The target was an outer membrane protein beta-barrel domain-containing protein from Maricaulis.

Target sequence: MQPIKLNKVIQMFRTVLVSSLSVLALAAGASAQEGQIRLGAGYEAADFDGVDFDTVVVRGSYDFTRYLGVEGQLNIGLGDESLTVGGLTGDVSLDYVAGVFGVVRPWSNEDGSVFLRAGYTTTEAEASAAGLNFSASDEAWAYGVGGEYFFDARNGIRADYTRYDYDDGGDADFFGVSYVRRIGG

Starting binder sequence: DRFKTKFERADPGDPPELYQLAKQNVDAYVKAVDESDEPIGFMEFVINLLITIIKTVLEWRAKNGQ

Computed backbone of the complex, before any changes:
Amino acid sequence: MQPIKLNKVIQMFRTVLVSSLSVLALAAGASAQEGQIRLGAGYEAADFDGVDFDTVVVRGSYDFTRYLGVEGQLNIGLGDESLTVGGLTGDVSLDYVAGVFGVVRPWSNEDGSVFLRAGYTTTEAEASAAGLNFSASDEAWAYGVGGEYFFDARNGIRADYTRYDYDDGGDADFFGVSYVRRIGG
Amino acid sequence: DRFKTKFERADPGDPPELYQLAKQNVDAYVKAVDESDEPIGFMEFVINLLITIIKTVLEWRAKNGQ
């Protein structure tokens, strides 16, 4: 593992913690309306037109009602994709995706849910070769569907699919499986 | 403008002239994309940055390694 990538992961982890705490603070402020808080962590596979990246994902969410909620999400990319041209190898990596989503759960009970979500996100990626490094970022609207299954009152799994539509062009598909925990209640 | 970009640190052991050339070529590519109406995807753009870097390094080495 490159020391530079580890330092970036640590800095992104601090960003995740701050963002997650901010979402939880907003949810706690809104919880005067009695809502469910969920925390999640897991894996998402990202596909940019055949270029694949693995990511770790964390989420925090709050339900205003059993039908309507919000969630914040952070993905951190794992590994890179390599390209070799003329004997020189370079890499592309997905640094992070961060986003906020509105969530609708038309079917939801103690055992699970089916949900739709839509949100706005930002993505950063890097290209590097021969000690040279450039990064690029863009924002995307994202739209997804998923389901949750709780095997007891607090613990469950989630599977989801989300399409990202980048403001300046292109799209990506993210497929995820994660652990979910209900907090409180 | 379109995709936001940033040049990050070069390896201290590399020739300074290569850094300048690579930045120049990448900046030229970014400007061409910014001025173009042709659609390009985000990851396609990132891969093209990588290809620009690689080609610059290879051409510089061929010219200066002889």

All structures and binding outcomes here came from computational prediction, with nothing measured in the lab.

## Variant 1: R2Y

The substitution R2Y, in the binder's N-terminal loop, was predicted to leave binding about where it stood in the starting design. Arginine had donated a hydrogen bond to the backbone of target D168, and tyrosine kept a backbone hydrogen bond to that residue. A salt bridge between binder E8 and target K8 disappeared at no evident cost. The starting design remained the parent sequence.

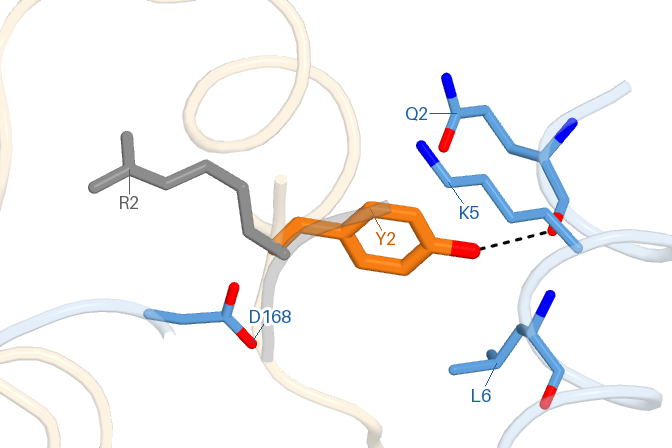
R2Y near target D168, with the old side chain in gray, the new one in orange and target residues in blue. The close-ups each come from a single predicted structure, whose polar contacts are dashed; the text follows the consensus of the predictions, so the two can differ.

## Variant 2: G41S and L50Q

Pairing G41S in a loop with L50Q in the binder's second helix made little difference to predicted binding, and neither was kept. Serine, like glycine, only grazed the target. Glutamine retained leucine's contacts with target L83, G90, D91 and V92 but lost A127 and S128. Its amide added a hydrogen bond to the G90 backbone, which may have offset the lost packing.

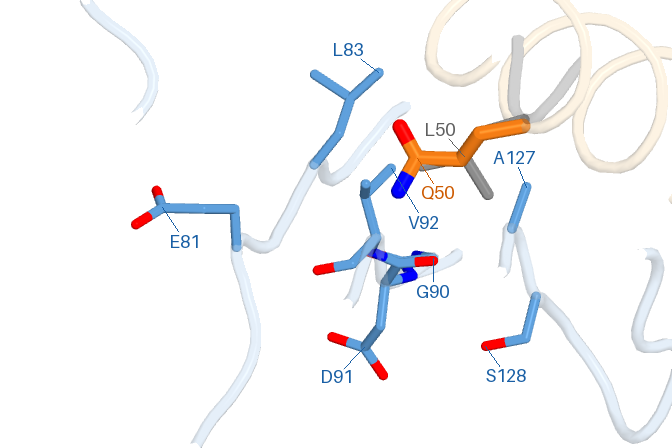
L50Q among target L83, G90, D91, V92, A127 and S128.

## Variant 3: R2K

Back in the N-terminal loop, R2K was predicted to boost binding. Where arginine had hydrogen-bonded to the backbone of target D168, lysine rested against that residue. A flexible, positive side chain suits an acidic neighbor, but arginine is positive too, so charge alone could not explain the gain. This variant became the parent sequence.

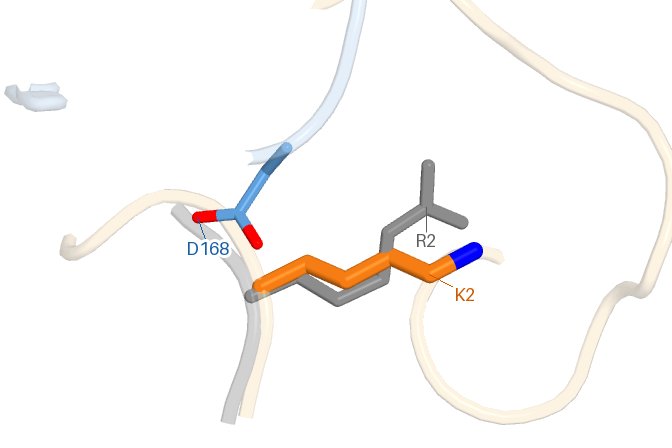
R2K beside target D168.

## Variant 4: F7L

Predicted binding held steady with F7L, in the binder's strand. Phenylalanine had lain across target L132, N133 and F134, whereas the smaller leucine reached only F134. The ring's broader coverage seemed dispensable, though the parent sequence kept F7.

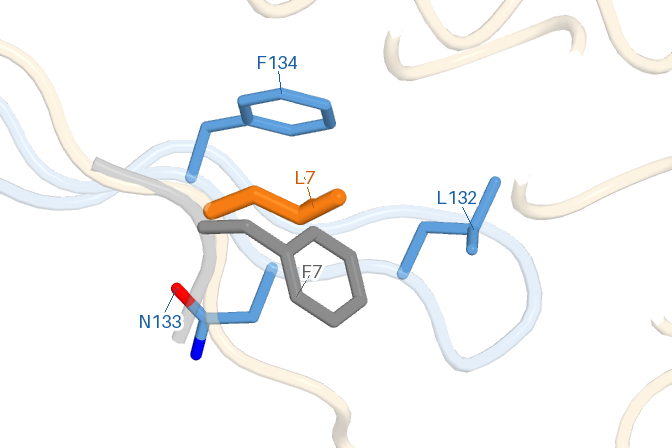
F7L alongside target L132, N133 and F134.

## Variant 5: K6Y

One position earlier in the strand, K6Y had no appreciable effect on predicted binding and was set aside. Both residues paired with target S135 through backbone hydrogen bonding, which needs no particular side chain and probably accounted for the tolerance. Neighboring binder F7 lost its contact with target L132.

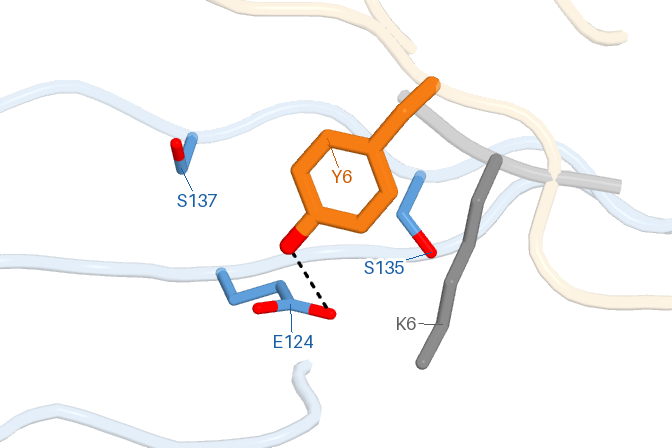
K6Y with target E124, S135 and S137.

## Variant 6: R9M

The strand substitution R9M was predicted to be neutral and was not carried forward. Arginine had only brushed target G131 and N133, and methionine brushed G131 alone. With so little contact, trading a charged side chain for a nonpolar one apparently had little to act on.

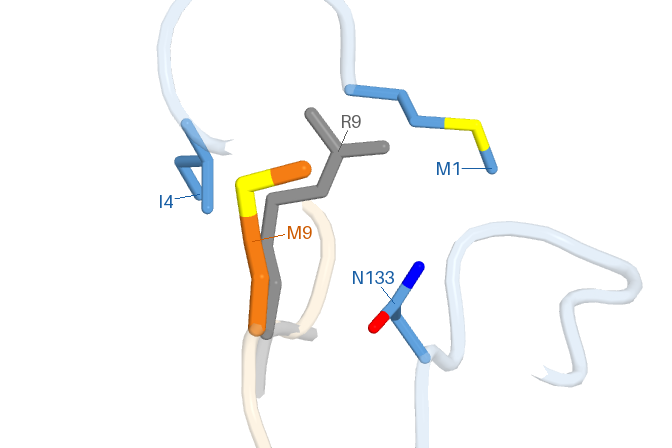
R9M shown with target M1, I4 and N133.

## Variant 7: D14V and I51V

Together, D14V in the loop after the strand and I51V in the second helix were predicted to boost binding. Aspartate had skimmed target A130, G131 and L132, while valine settled against G131 and L132. At binder position 51, the shorter side chain largely withdrew from target L83. Elsewhere, binder T5 and L49 gained contact with target F134, binder E8 no longer sat near the like-charged target E126, and binder V46 and L50 lost target V92.

Replacing a carboxylate with a nonpolar group beside a leucine was a plausible source of the gain, but D14V was never tried alone. Both substitutions entered the parent sequence.

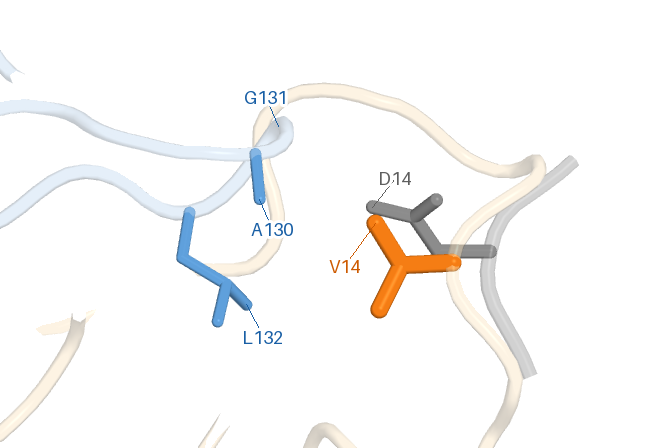
D14V next to target A130, G131 and L132.

## Variant 8: L49A

Trimming a side chain in the second helix with L49A boosted predicted binding. Alanine still met target F134, as leucine had, and V30 in the binder's first helix now reached the same ring. The smaller residue may have let F134 nestle more comfortably between the helices. L49A joined the parent sequence.

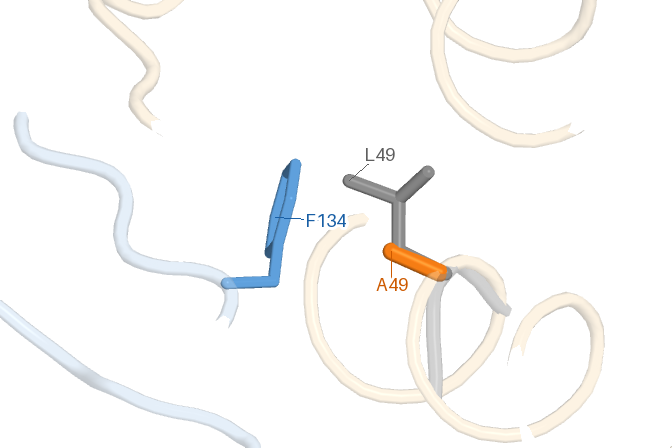
L49A beside target F134.

## Variant 9: R9V

With R9V in the strand, the binder was predicted to bind much like the parent sequence, which stayed unchanged. By this stage arginine lay against target L132, whereas valine made only glancing contact with G131 and L132. Binder K6 also came near the similarly charged target K8. Neither shift appeared to matter much.

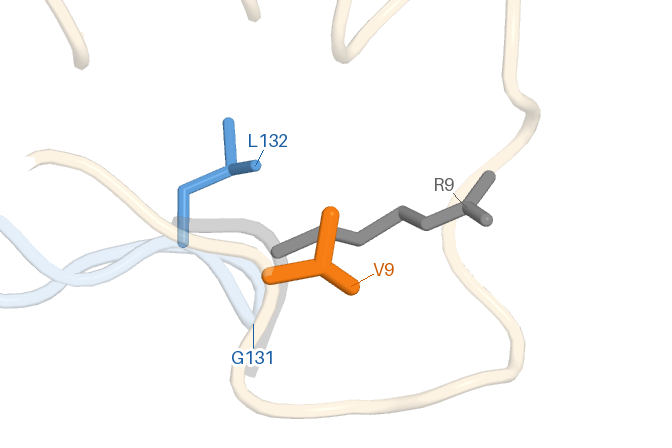
R9V near target G131 and L132.

## Variant 10: V51L

V51L, in the second helix, left predicted binding essentially unchanged. The longer leucine restored close contact with target L83, which valine had scarcely reached. That added hydrophobic contact brought no clear benefit, and valine stayed in the parent sequence.

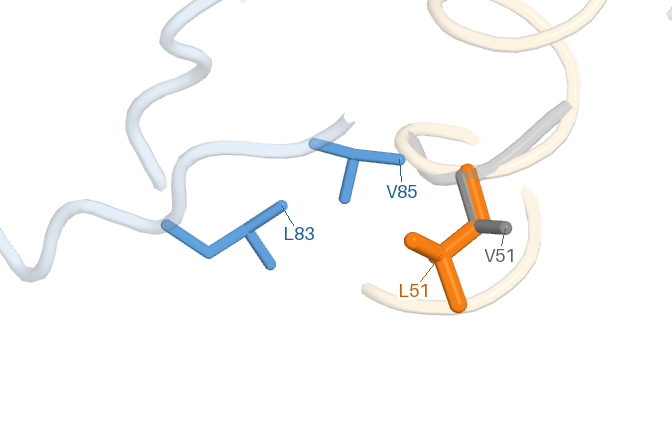
V51L with target L83 and V85.

## Variant 11: V51P

At the same helical position, V51P was predicted neither to boost nor to diminish binding. Proline gave up valine's faint contact with target L83, and binder R9 lost target L132. Meanwhile, binder M43 and V46 gained contact with target A125, and V46 also met target E126, perhaps in compensation. Proline often distorts helices, so this tolerance was notable, but it was not adopted.

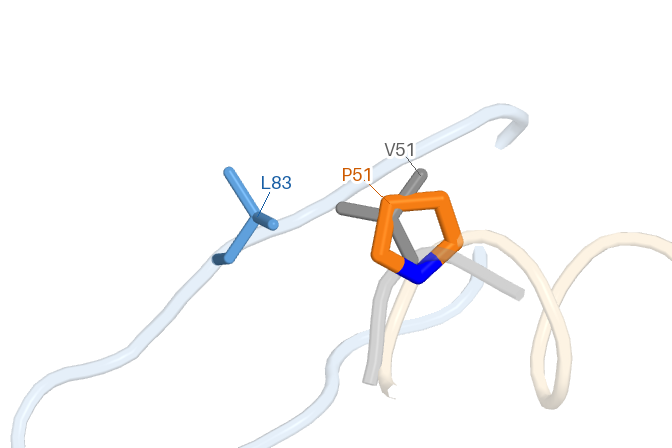
V51P near target L83.

## Variant 12: F7L and N48T

Combining F7L in the strand with N48T in the second helix produced no real change in predicted binding, and neither was retained. Leucine again held target F134 while losing L132 and N133, and binder position 48 had no stable target contact before or after. Binder I54 picked up target A129, while binder R9, V30 and L50 lost target L132, F134 and D91, respectively. The interface seemed able to absorb these rearrangements.

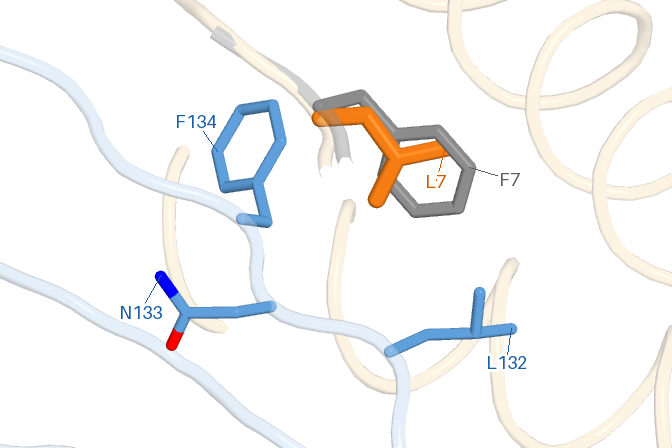
F7L with target L132, N133 and F134.

## Variant 13: F7Y and D11G

F7Y in the strand and D11G in the following loop were together predicted to diminish binding, so both were dropped. Tyrosine kept target F134 but lost L132 and N133. Glycine preserved aspartate's backbone hydrogen bond with target G131 but no longer nestled against it. Binder A10 lost its own backbone hydrogen bond with G131, and binder R9 lost target L132.

The same losses at binder positions 7 and 9 had been tolerated with leucine at 7, suggesting that a flexible glycine may have loosened the loop's pairing. Tyrosine's added hydroxyl could also have been responsible, since neither substitution was isolated.

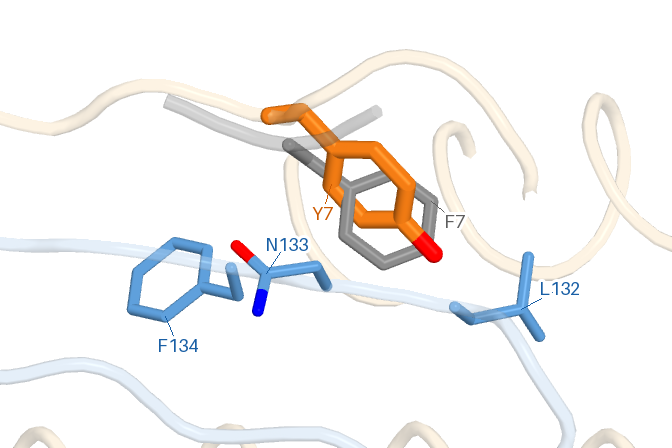
F7Y beside target L132, N133 and F134.

## Variant 14: F7L

Tried alone on the current parent sequence, F7L was again predicted to leave binding about the same. The strand residue's contacts narrowed from target L132, N133 and F134 to just F134, while binder R9 lost L132 and binder V30 lost F134. These contacts therefore looked nonessential. Phenylalanine stayed in place.

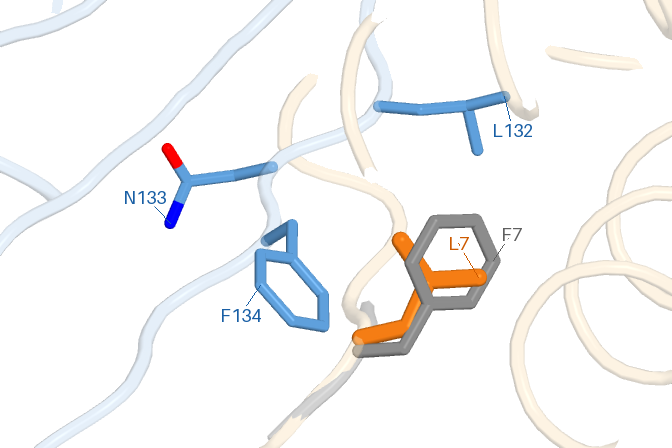
F7L next to target L132, N133 and F134.

## Variant 15: T5F

Adding a ring to the strand with T5F scarcely moved predicted binding, and threonine was retained. Phenylalanine kept threonine's contact with target F134 and extended to A136, but binder V30 lost F134. The larger side chain may simply have traded one contact for another.

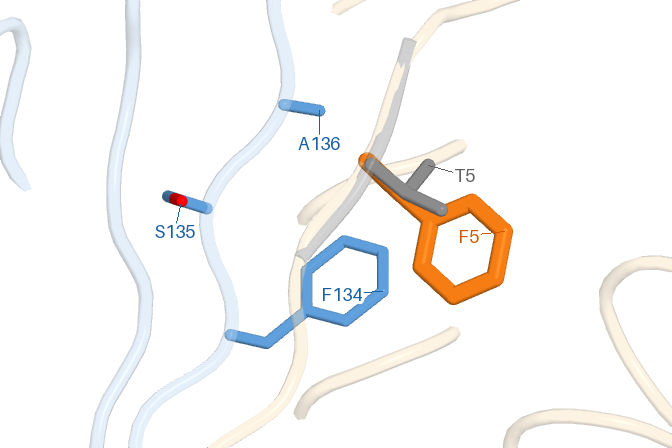
T5F alongside target F134, S135 and A136.

## Variant 16: K6V and E8T

The strand substitutions K6V and E8T left predicted binding level with the parent sequence and were not kept. Backbone hydrogen bonds persisted from binder position 6 to target S135 and from position 8 to target N133. Valine and threonine generally favor strands, but the pairing was already in place and perhaps had little to gain.

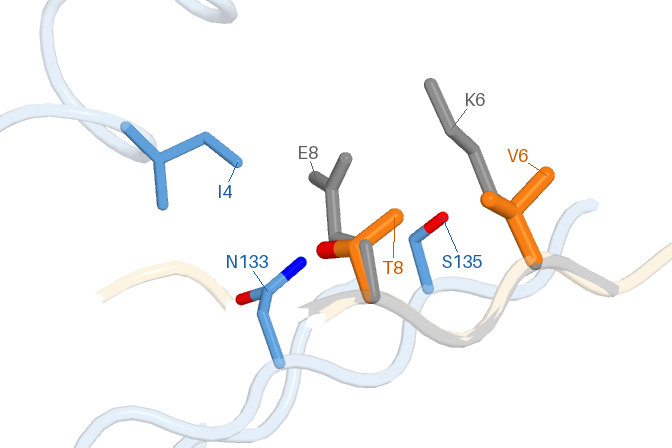
K6V and E8T with target I4, N133 and S135.

## The final design

The best design was variant 8, carrying R2K, D14V, I51V and L49A. It was predicted to bind far better than the starting design, and its interface was modelled with confidence.

Final binder sequence: DKFKTKFERADPGVPPELYQLAKQNVDAYVKAVDESDEPIGFMEFVINALVTIIKTVLEWRAKNGQ

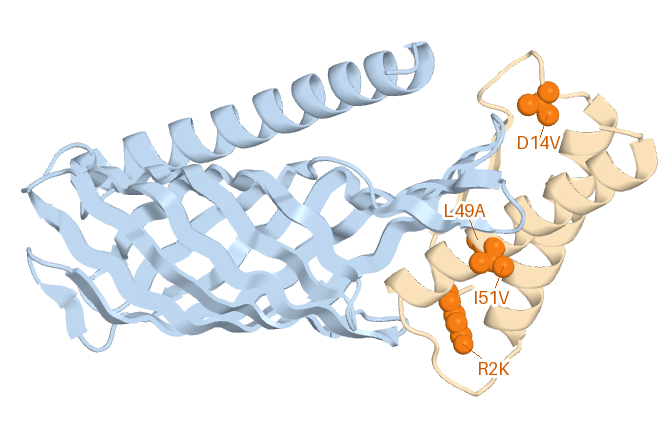
The whole final complex, with the target in pale blue, the binder in pale orange and side chains that differ from the start as orange spheres.

## What this target wants

The predictions favored a binder that paired its backbone with the target's, joining binder K4, K6 and E8 to target S137, S135 and N133, and binder A10 and D11 to target G131. Side-chain identity mattered little in the substitutions tried at binder positions 5, 6, 8 and 9, and position 7 accepted phenylalanine or leucine. At position 2, beside target D168, lysine was preferred to arginine or tyrosine.

Around that pairing, the favored surface was largely nonpolar. Binder V14, Y19 and I53 met target L132, while binder F7, V26, V30, F45 and A49 surrounded target F134, with small alanine outperforming leucine at 49. Along the second helix, binder F42 spanned a broad patch including target A125 and Y166, M43 met target F48 and F53, and L50, I54, V57 and L58 covered the region of target L83, V85 and L88. Most of these helix positions were never varied, though 50 tolerated glutamine alongside G41S and 51 was permissive.

The predictions thus favored intact backbone pairing, a nonpolar residue at binder position 14 (tested only with I51V) and room for target F134. They argued against leucine's bulk at binder position 49 and against combining tyrosine at 7 with glycine at 11.